# Mutations at a nanobody interface with a 6-pyruvoyl tetrahydropterin synthase family protein

A surface that mixes charged side chains, exposed backbone and small hydrophobic patches poses a problem of balance: a binder must cover the nonpolar parts while leaving each polar group access to a partner or to water. Here that surface belongs to a 6-pyruvoyl tetrahydropterin synthase family protein from a Thermoplasmatota archaeon, and the binder is a nanobody (VHH). All structures and effects on binding come from modeling, and none has been tested by experiment.

Target sequence: MNSIRLELDGWEKSITFSACHILPGHEKCGRMHGHNYAIHLRIEGEPKGKGVVYDFVPIKTKLKEIAERFDHGVLIPAGSENVNIKEDEVLFEIEEDRYIFPKTDSIIMDLERTTAEYLAKYILEKIIEEMRFPDNIKAVEIGVDESRGQGAWARRELDE

Starting nanobody: QVQLVESGGRLVQTGGSLRLSCAASGDIRFKVLFGWFRQAPGKEREFVAAILWRSRKQYYADSVAGRFTISRDNAKNTVALQMNSLKPEDTAIYYCAAEGPDRRGNLYYYWGQGTQVTVSS

The two are predicted to dock like this:
């Protein structure tokens, strides 16, 4: 039997957050700026039982919790060499510019960049760690849009 | 929720080495940042080192850079601080710390009870 793909559209389901960031080395995005992001989900698998592939309710709730944690924050790529974390402050140095953020504004992320591609992978990894997927689920994908119609997707195949 | 227990503090001679260990337990999922701080008598607590849990990227205070190494041990949920070329100025109570549950309050919210390191002349 061929796999069925289930989809959750973050824009339509209000799985969104407003955040700002800086992309070092980028001419325009190298300045502090923000986006309204959406988080999307795709799950691929085979029907089980009464034709159900997967129950969306728990994962939708988890994705909303993730979005809320990021909302109104500065996305900090802690894995970047531009970032130095001090006791209660985050220092972000780009060339000769220094940005100092309070921890209360900072979303510390263990990743090297905050592009849509890296965010999608980061969120996907969190979902894989937190959620249980029954053996009929073959793949999970997370999409991150920086605006409607523009974003990136990350995919994890779930092996047996 | 998160419990941190330090061990390994003792008296050592100037120029000596010491390894501190911090065992973390409880709900440590999604904790990104772990660190070591120290407090000498009559002084404010100061940052020593920090590590990102998954990538193991390290951050150091200038006063210890090149002499101390923070690491995550092969035994899961353990953070270590290797201290080499110890000086009398390194004498302090050393605290393990971990990132808090949300953005309110201090970045390092969970704290251990501390372990005493004394470096004699």

Numbering runs sequentially along each chain and follows no antibody scheme. Each mutant is made from, and compared with, the best design so far, called the baseline. Mutations always refer to the binder.

## CDR1, CDR2 and the target surface from Ala78 to Asp110

If the binder is given L33I, it is predicted to bind less strongly, and the baseline stands. Leu33 in CDR1 only grazes the target's Ile85, and the mutant cannot be placed reliably on the target. So light a contact explains little, though branching nearer the backbone may disturb the loop.

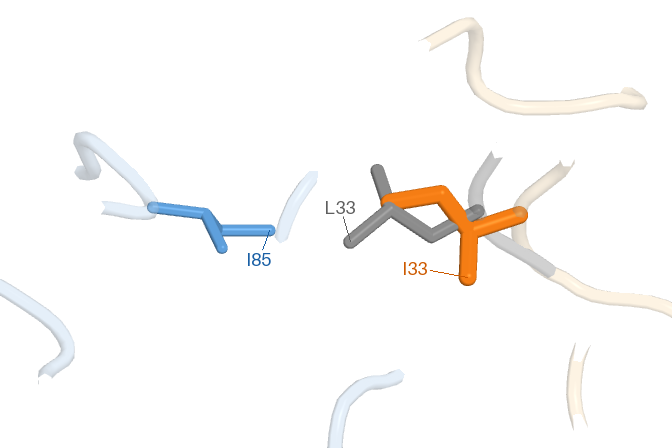
L33I beside target Ile85, with the old side chain gray, the new one orange and target residues blue, as in all close-ups. Each close-up shows one of several predicted models, with close polar atoms joined by dashes; only those that persist from model to model count as bonds in the text.

The computed affinity of the Y59R, E99L, Y108G mutant comes out far behind the baseline. Tyr59 in CDR2 lies against the target's Asn84 and Ile85 and hydrogen-bonds to the Ala78 backbone. In CDR3, Glu99 forms a salt bridge with target Arg69, and Tyr108 brushes target Glu87. The mutant loses both rings and the acid and has no dependable binding mode, but the blame cannot be apportioned.

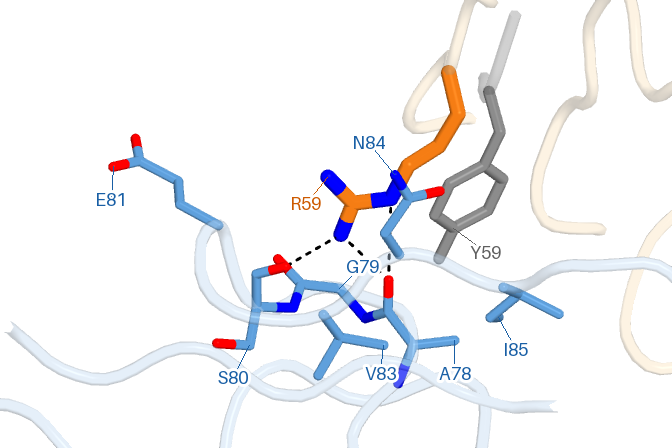
Y59R with target Ala78 to Glu81 and Val83 to Ile85.

Carrying K57M, the modeled complex appears far less stable than the baseline. Lys57 in CDR2 rests on the target's Gly79 and donates hydrogen bonds to the backbone of Ala78 and Ser80. Methionine has similar reach but no ammonium group to offer these carbonyls, which probably explains why no convincing orientation emerges.

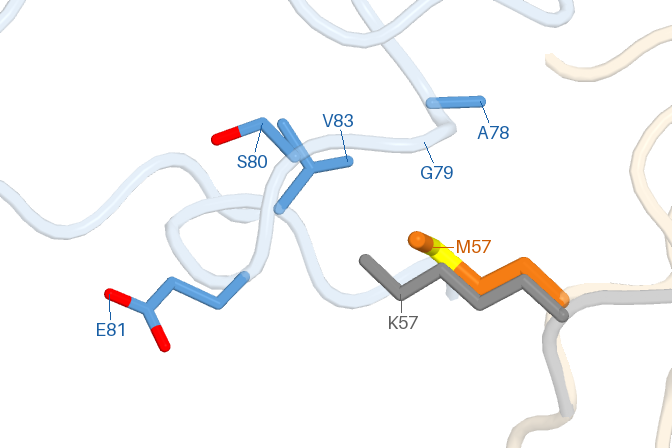
K57M, laid onto the baseline pose, with target Ala78 to Glu81 and Val83.

With V32L, the binder is expected to bind less strongly, and the mutation is dropped. Val32 in CDR1 sits against the target's Asp110, whereas the mutant's placement is uncertain. The longer side chain may fit this space poorly.

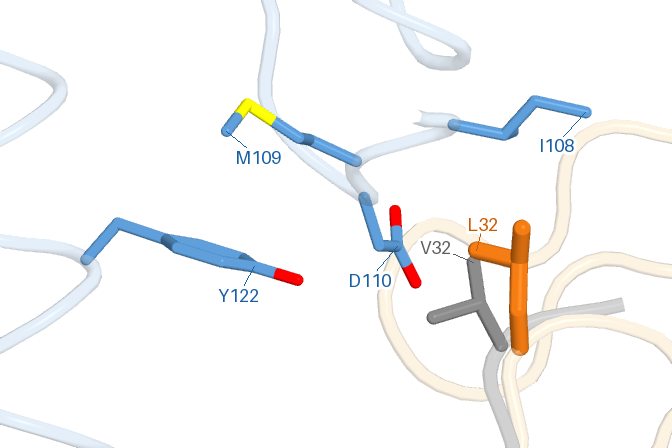
V32L with target Ile108, Met109, Asp110 and Tyr122.

The predicted affinity of the S55F, Y59H, Y108V mutant falls far short of the baseline, with no trustworthy model of the complex. Ser55 in CDR2 hydrogen-bonds to the target's Asp110 through both backbone and hydroxyl, and phenylalanine cannot replace the hydroxyl. The changes at binder Tyr59, beside target Ile85, and binder Tyr108, near target Glu87, may also contribute.

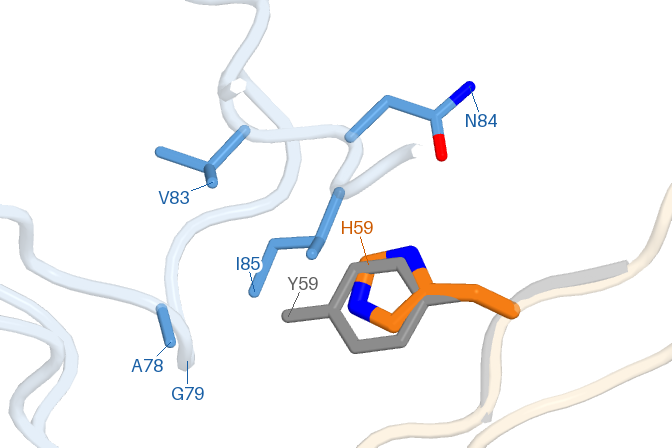
Y59H, laid onto the baseline pose, with target Ala78, Gly79 and Val83 to Ile85.

Carrying Y59F, the modeled complex appears more stable, and this mutant becomes the baseline. The ring still covers the target's Asn84 and Ile85, while the hydrogen bond to the Ala78 backbone disappears. The ring therefore seems to be the useful part, and the hydroxyl's bond may not repay the cost of stripping away its water.

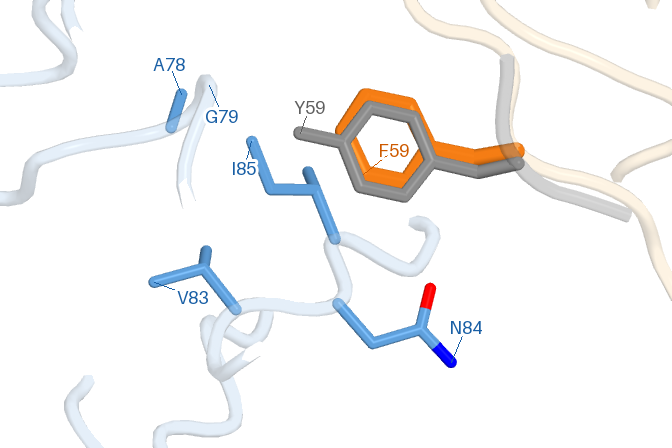
Y59F with target Ala78, Gly79 and Val83 to Ile85.

## CDR3 near the target's Lys103

If the binder takes F59Y, R103Y and G105I together, it is predicted to bind far less strongly, and its position becomes unresolved. In the baseline, binder Arg103 hydrogen-bonds to the backbone of target Arg69, Asp71 and Thr104 and leans on Thr104 and Ile107. The backbone of binder Gly105 bonds to target Lys103. Bulky residues could disrupt this part of CDR3, although the mutant also undoes the favorable Y59F.

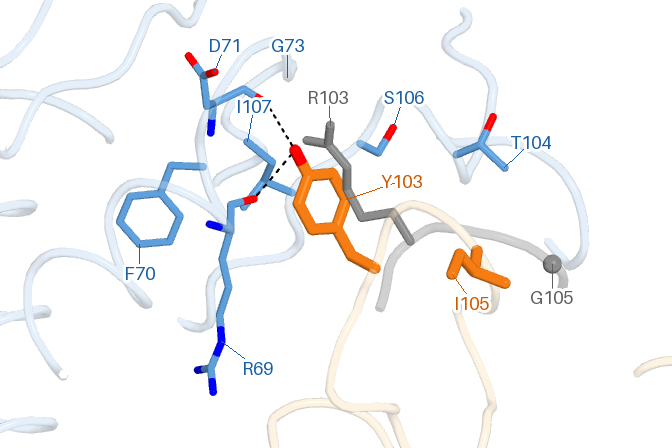
R103Y and G105I with target Arg69 to Asp71, Thr104, Ser106 and Ile107.

The computed affinity of the V32Y, F59R, G105Y mutant comes out far behind, again without a reliable complex. Large rings replace small residues facing the target's Asp110 and Lys103, and a charge replaces the ring over Ile85. Crowding and lost nonpolar contact are both plausible causes.

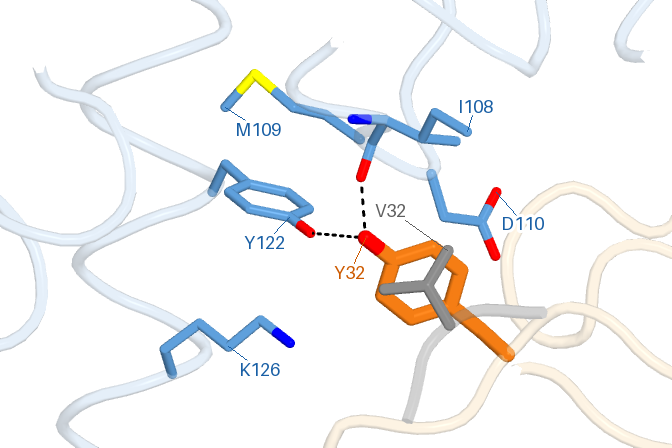
V32Y with target Ile108 to Asp110, Tyr122 and Lys126.

## The charged helices and the strand at Ile108

Carrying R29S, K31V and R54D, the modeled complex appears more stable, and all three mutations enter the baseline. Ser29 in CDR1 skims the target's Glu129 and Glu130 as arginine did, and now Lys126 too. Position 31 has no persistent contact before or after. Asp54 in CDR2 keeps the backbone hydrogen bond to target Asp110, but trades a salt bridge with Glu129 for proximity to both acids. Binder Arg103 also leaves target Thr104. These contacts do not account for the gain.

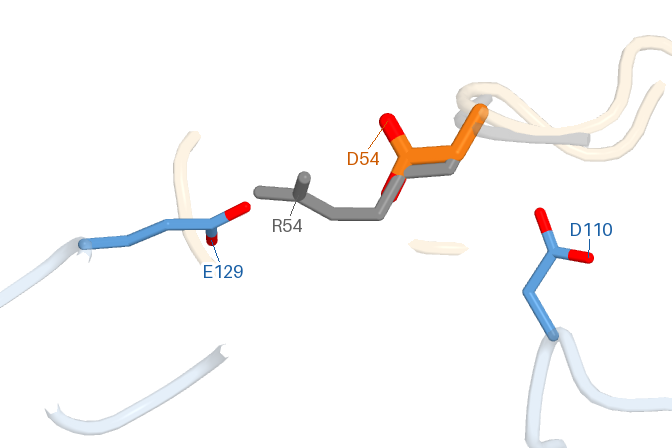
R54D with target Asp110 and Glu129.

If F30L is added, the binder is predicted to bind less strongly, so Phe30 stays. This CDR1 ring lightly touches the target's Arg69, whereas leucine settles against Glu130. The exchange offers no clear reason for the loss.

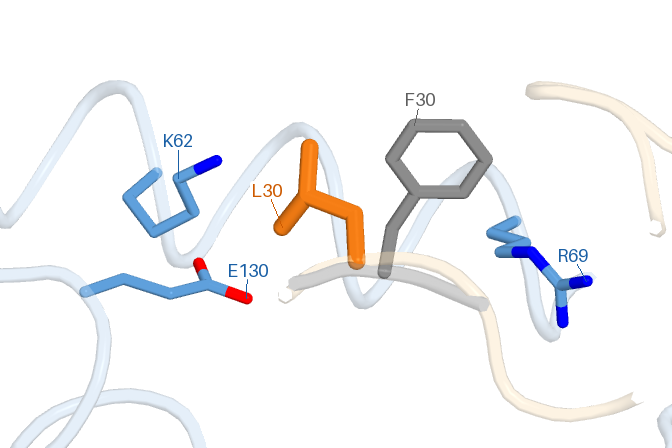
F30L with target Lys62, Arg69 and Glu130.

The predicted affinity of the L107V mutant comes out about even, and the baseline is unchanged. This CDR3 side chain shifts from the target's Lys103 to Thr104. Binder Asp54 gains a salt bridge with target Lys126, while binder Val32 loses target Asp110 and binder Arg103 loses its bond to the target's Asp71 backbone. The gains and losses may cancel.

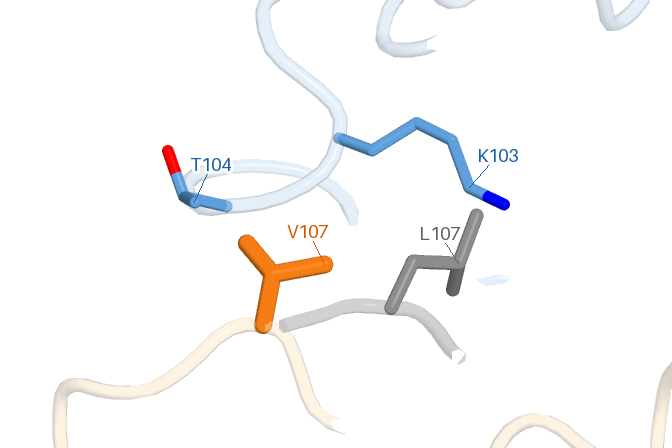
L107V with target Lys103 and Thr104, the old binder laid onto the new pose.

Carrying W53R, P101Q and D102T, the modeled complex appears more stable, and this mutant becomes the baseline. Trp53 in CDR2 only grazes the target's Asp110, whereas Arg53 forms a salt bridge with Glu129, despite the like charge of nearby Lys126. In CDR3, Gln101 meets target Arg69 more fully than proline does, and Thr102 makes light contact with target Arg69 and Ile107 where aspartate has no steady partner.

Binder Glu99 also gains a salt bridge with target Lys103, while binder Val32, Leu33 and Arg103 lose contacts with target Asp110, Ile85 and Asp71, respectively. The new charge pairs may help, but no single mutation can be credited.

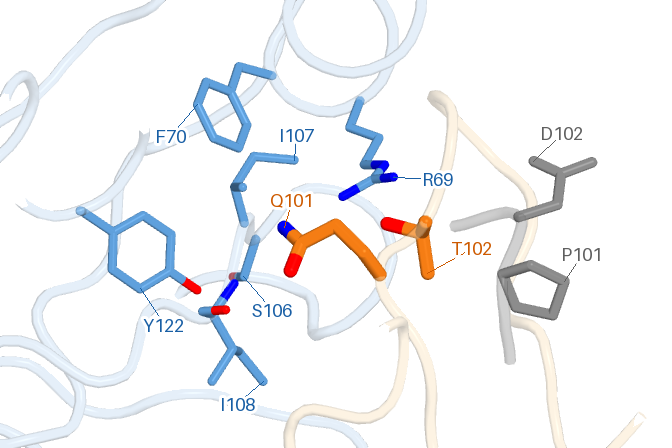
P101Q and D102T with target Arg69, Phe70, Ser106 to Ile108 and Tyr122, the old binder laid onto the new pose.

## CDR2 around the target's Asp110

With S55T, the binder is expected to bind about as strongly, and Ser55 is retained. Threonine preserves both kinds of hydrogen bond to the target's Asp110 and adds some close contact with it. Binder Arg53 gains a backbone bond to Asp110 and binder Leu107 meets target Lys103, but binder Gln101 leaves target Arg69. Either small hydroxyl residue seems to suit this carboxylate.

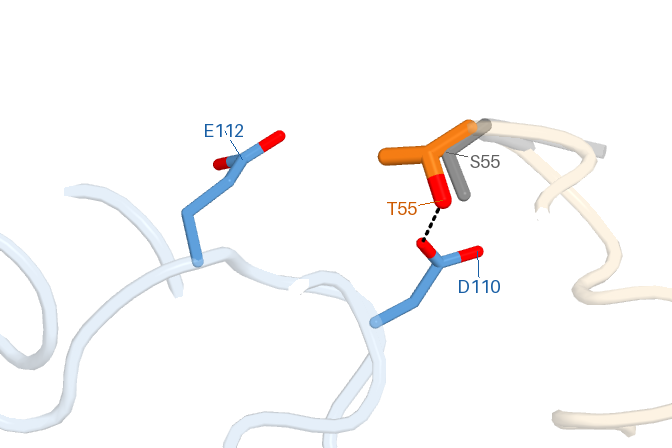
S55T with target Asp110 and Glu112.

The computed affinity of the L52M, R104I, G105T mutant comes out behind the baseline. Met52 in CDR2 contacts the target's Ala78 and Asp110 just as leucine does. In CDR3, binder positions 104 and 105 lose their faint contacts with target His72 and Thr104, while binder Gln101 gains target Tyr122. These modest changes leave the cause open, although replacing glycine could restrict the loop.

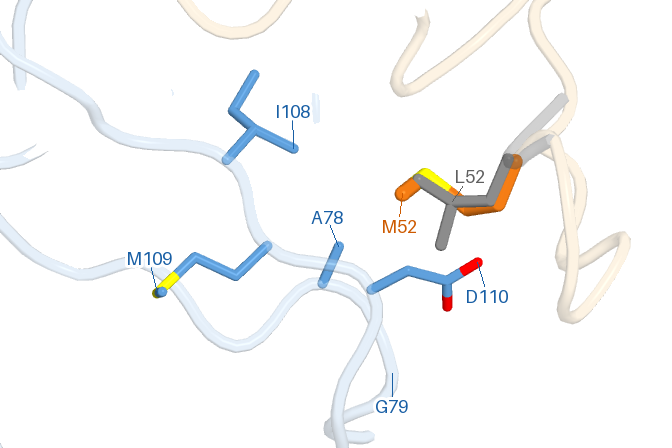
L52M with target Ala78, Gly79 and Ile108 to Asp110.

Carrying S29Y, L52H and Q101F, the modeled complex appears far less stable and has no well-defined arrangement. In the baseline, Ser29 lies against the target's Glu129, Leu52 against Ala78 and Asp110, and Gln101 against Arg69. Each becomes a rigid ring, and any of them might fit badly.

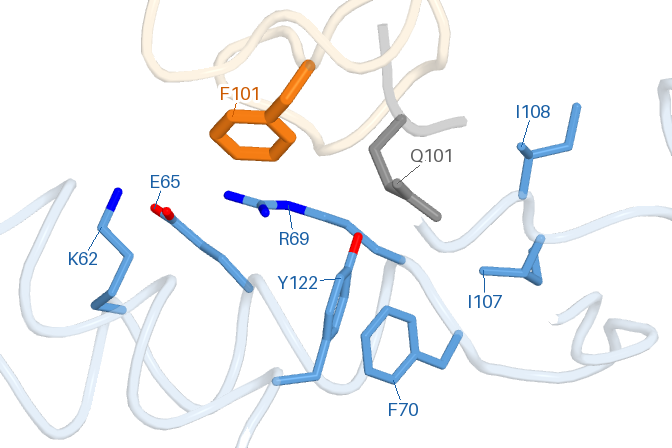
Q101F, laid onto the baseline pose, with target residues including Arg69, Phe70, Ile108 and Tyr122.

If the binder carries L52F alone, it is predicted to bind far less strongly, and it cannot be positioned with confidence. Phenylalanine keeps the hydrophobic character, so shape is the likelier problem. The space between the target's Ala78 and Asp110 seems to accept leucine but not a ring, which could also contribute to the result with L52H.

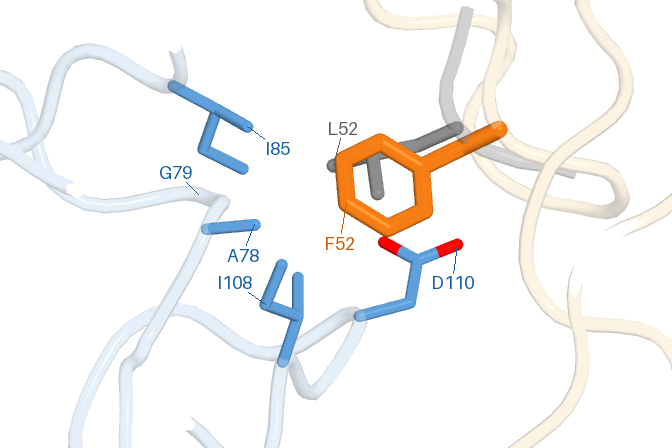
L52F with target Ala78, Gly79, Ile85, Ile108 and Asp110.

## The rim beside the target's Arg69

The predicted affinity of the F30L mutant, made on the present baseline, comes out ahead, and the mutation is kept. Phe30 now has no lasting target contact, and leucine lightly touches the target's Arg69 and Glu130. The same mutation was unfavorable before W53R, P101Q and D102T, so its effect appears to depend on the surrounding loops. The faint contacts alone do not explain the reversal.

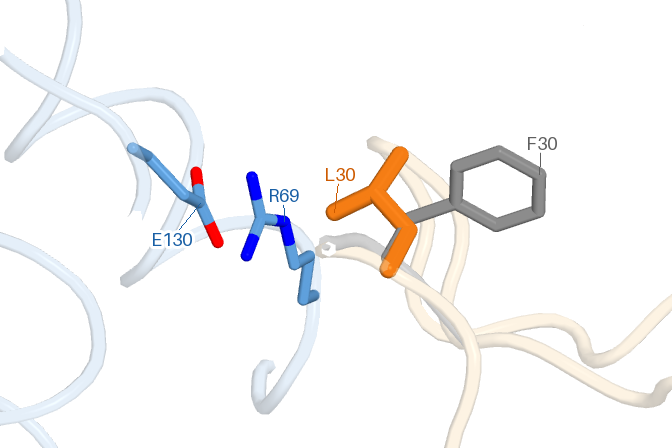
F30L with target Arg69 and Glu130.

Carrying R103G, the modeled complex appears about as stable, and the baseline stands. Binder Arg103 by now only skims the target's Glu65, Glu68 and Arg69, and glycine still grazes the last two. Binder Leu107 gains contact with target Lys103 and Thr104, while binder Gln101 loses hydrogen bonds to target Tyr122 and the Ile108 backbone. The arginine side chain seems dispensable in this setting.

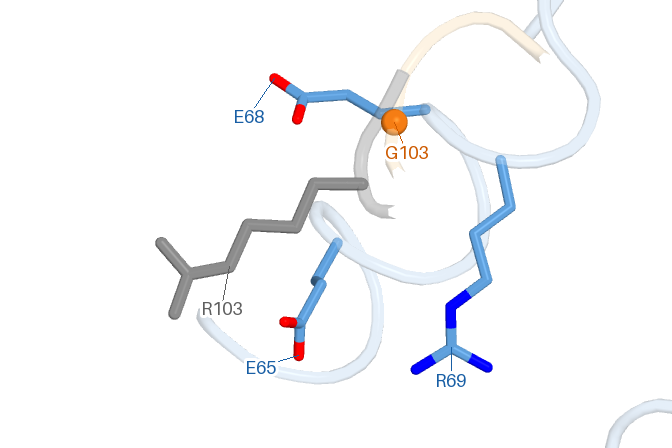
R103G with target Glu65, Glu68 and Arg69.

## The whole interface

The best design overall carries R29S, F30L, K31V, W53R, R54D, Y59F, P101Q and D102T. It is predicted to bind far better than the starting nanobody, with a confidently modeled interface.

Final nanobody: QVQLVESGGRLVQTGGSLRLSCAASGDISLVVLFGWFRQAPGKEREFVAAILRDSRKQFYADSVAGRFTISRDNAKNTVALQMNSLKPEDTAIYYCAAEGQTRRGNLYYYWGQGTQVTVSS

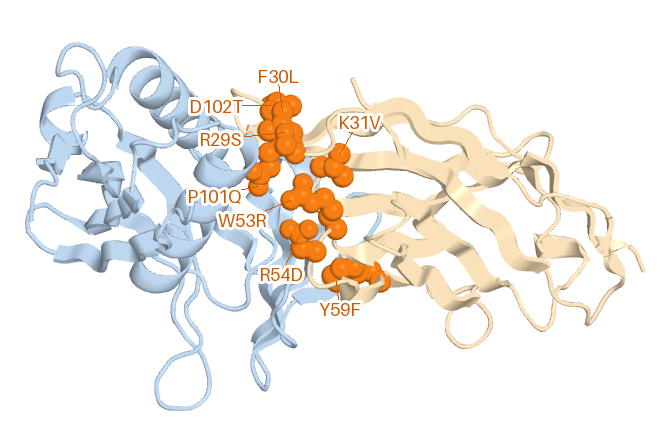
The final complex, with the target pale blue, the binder pale orange and side chains that differ from the start as orange spheres.

The predictions favor a precisely fitted CDR2. Lys57 supplies a charged donor to the backbone of the target's Ala78, Ser80 and Val83, and Phe59 a nonpolar ring over Asn84 and Ile85. Leu52 fits between target Ala78 and Asp110, and serine or threonine at binder position 55 gives Asp110 a hydroxyl partner. The binder's Val32, Leu33 and Leu107 gather around target Ile108, and the first two fare better than their close relatives leucine and isoleucine, respectively.

With less direct support, the models favor polar partners around this core. Binder Arg53, Glu99 and Asp62 pair with target Glu129, Lys103 and Lys86, respectively, and binder Gln101 hydrogen-bonds to target Tyr122 and the Ile108 backbone. Binder Gly105 makes backbone bonds with target Glu68 and Arg69, and every mutant replacing it is predicted to be weaker, though each carries other changes. Binder positions 103 and 107 tolerate smaller residues, and position 30 depends on context. Above all, the predictions advise against a ring at position 52, loss of the charged donor at 57, and extra bulk at 32.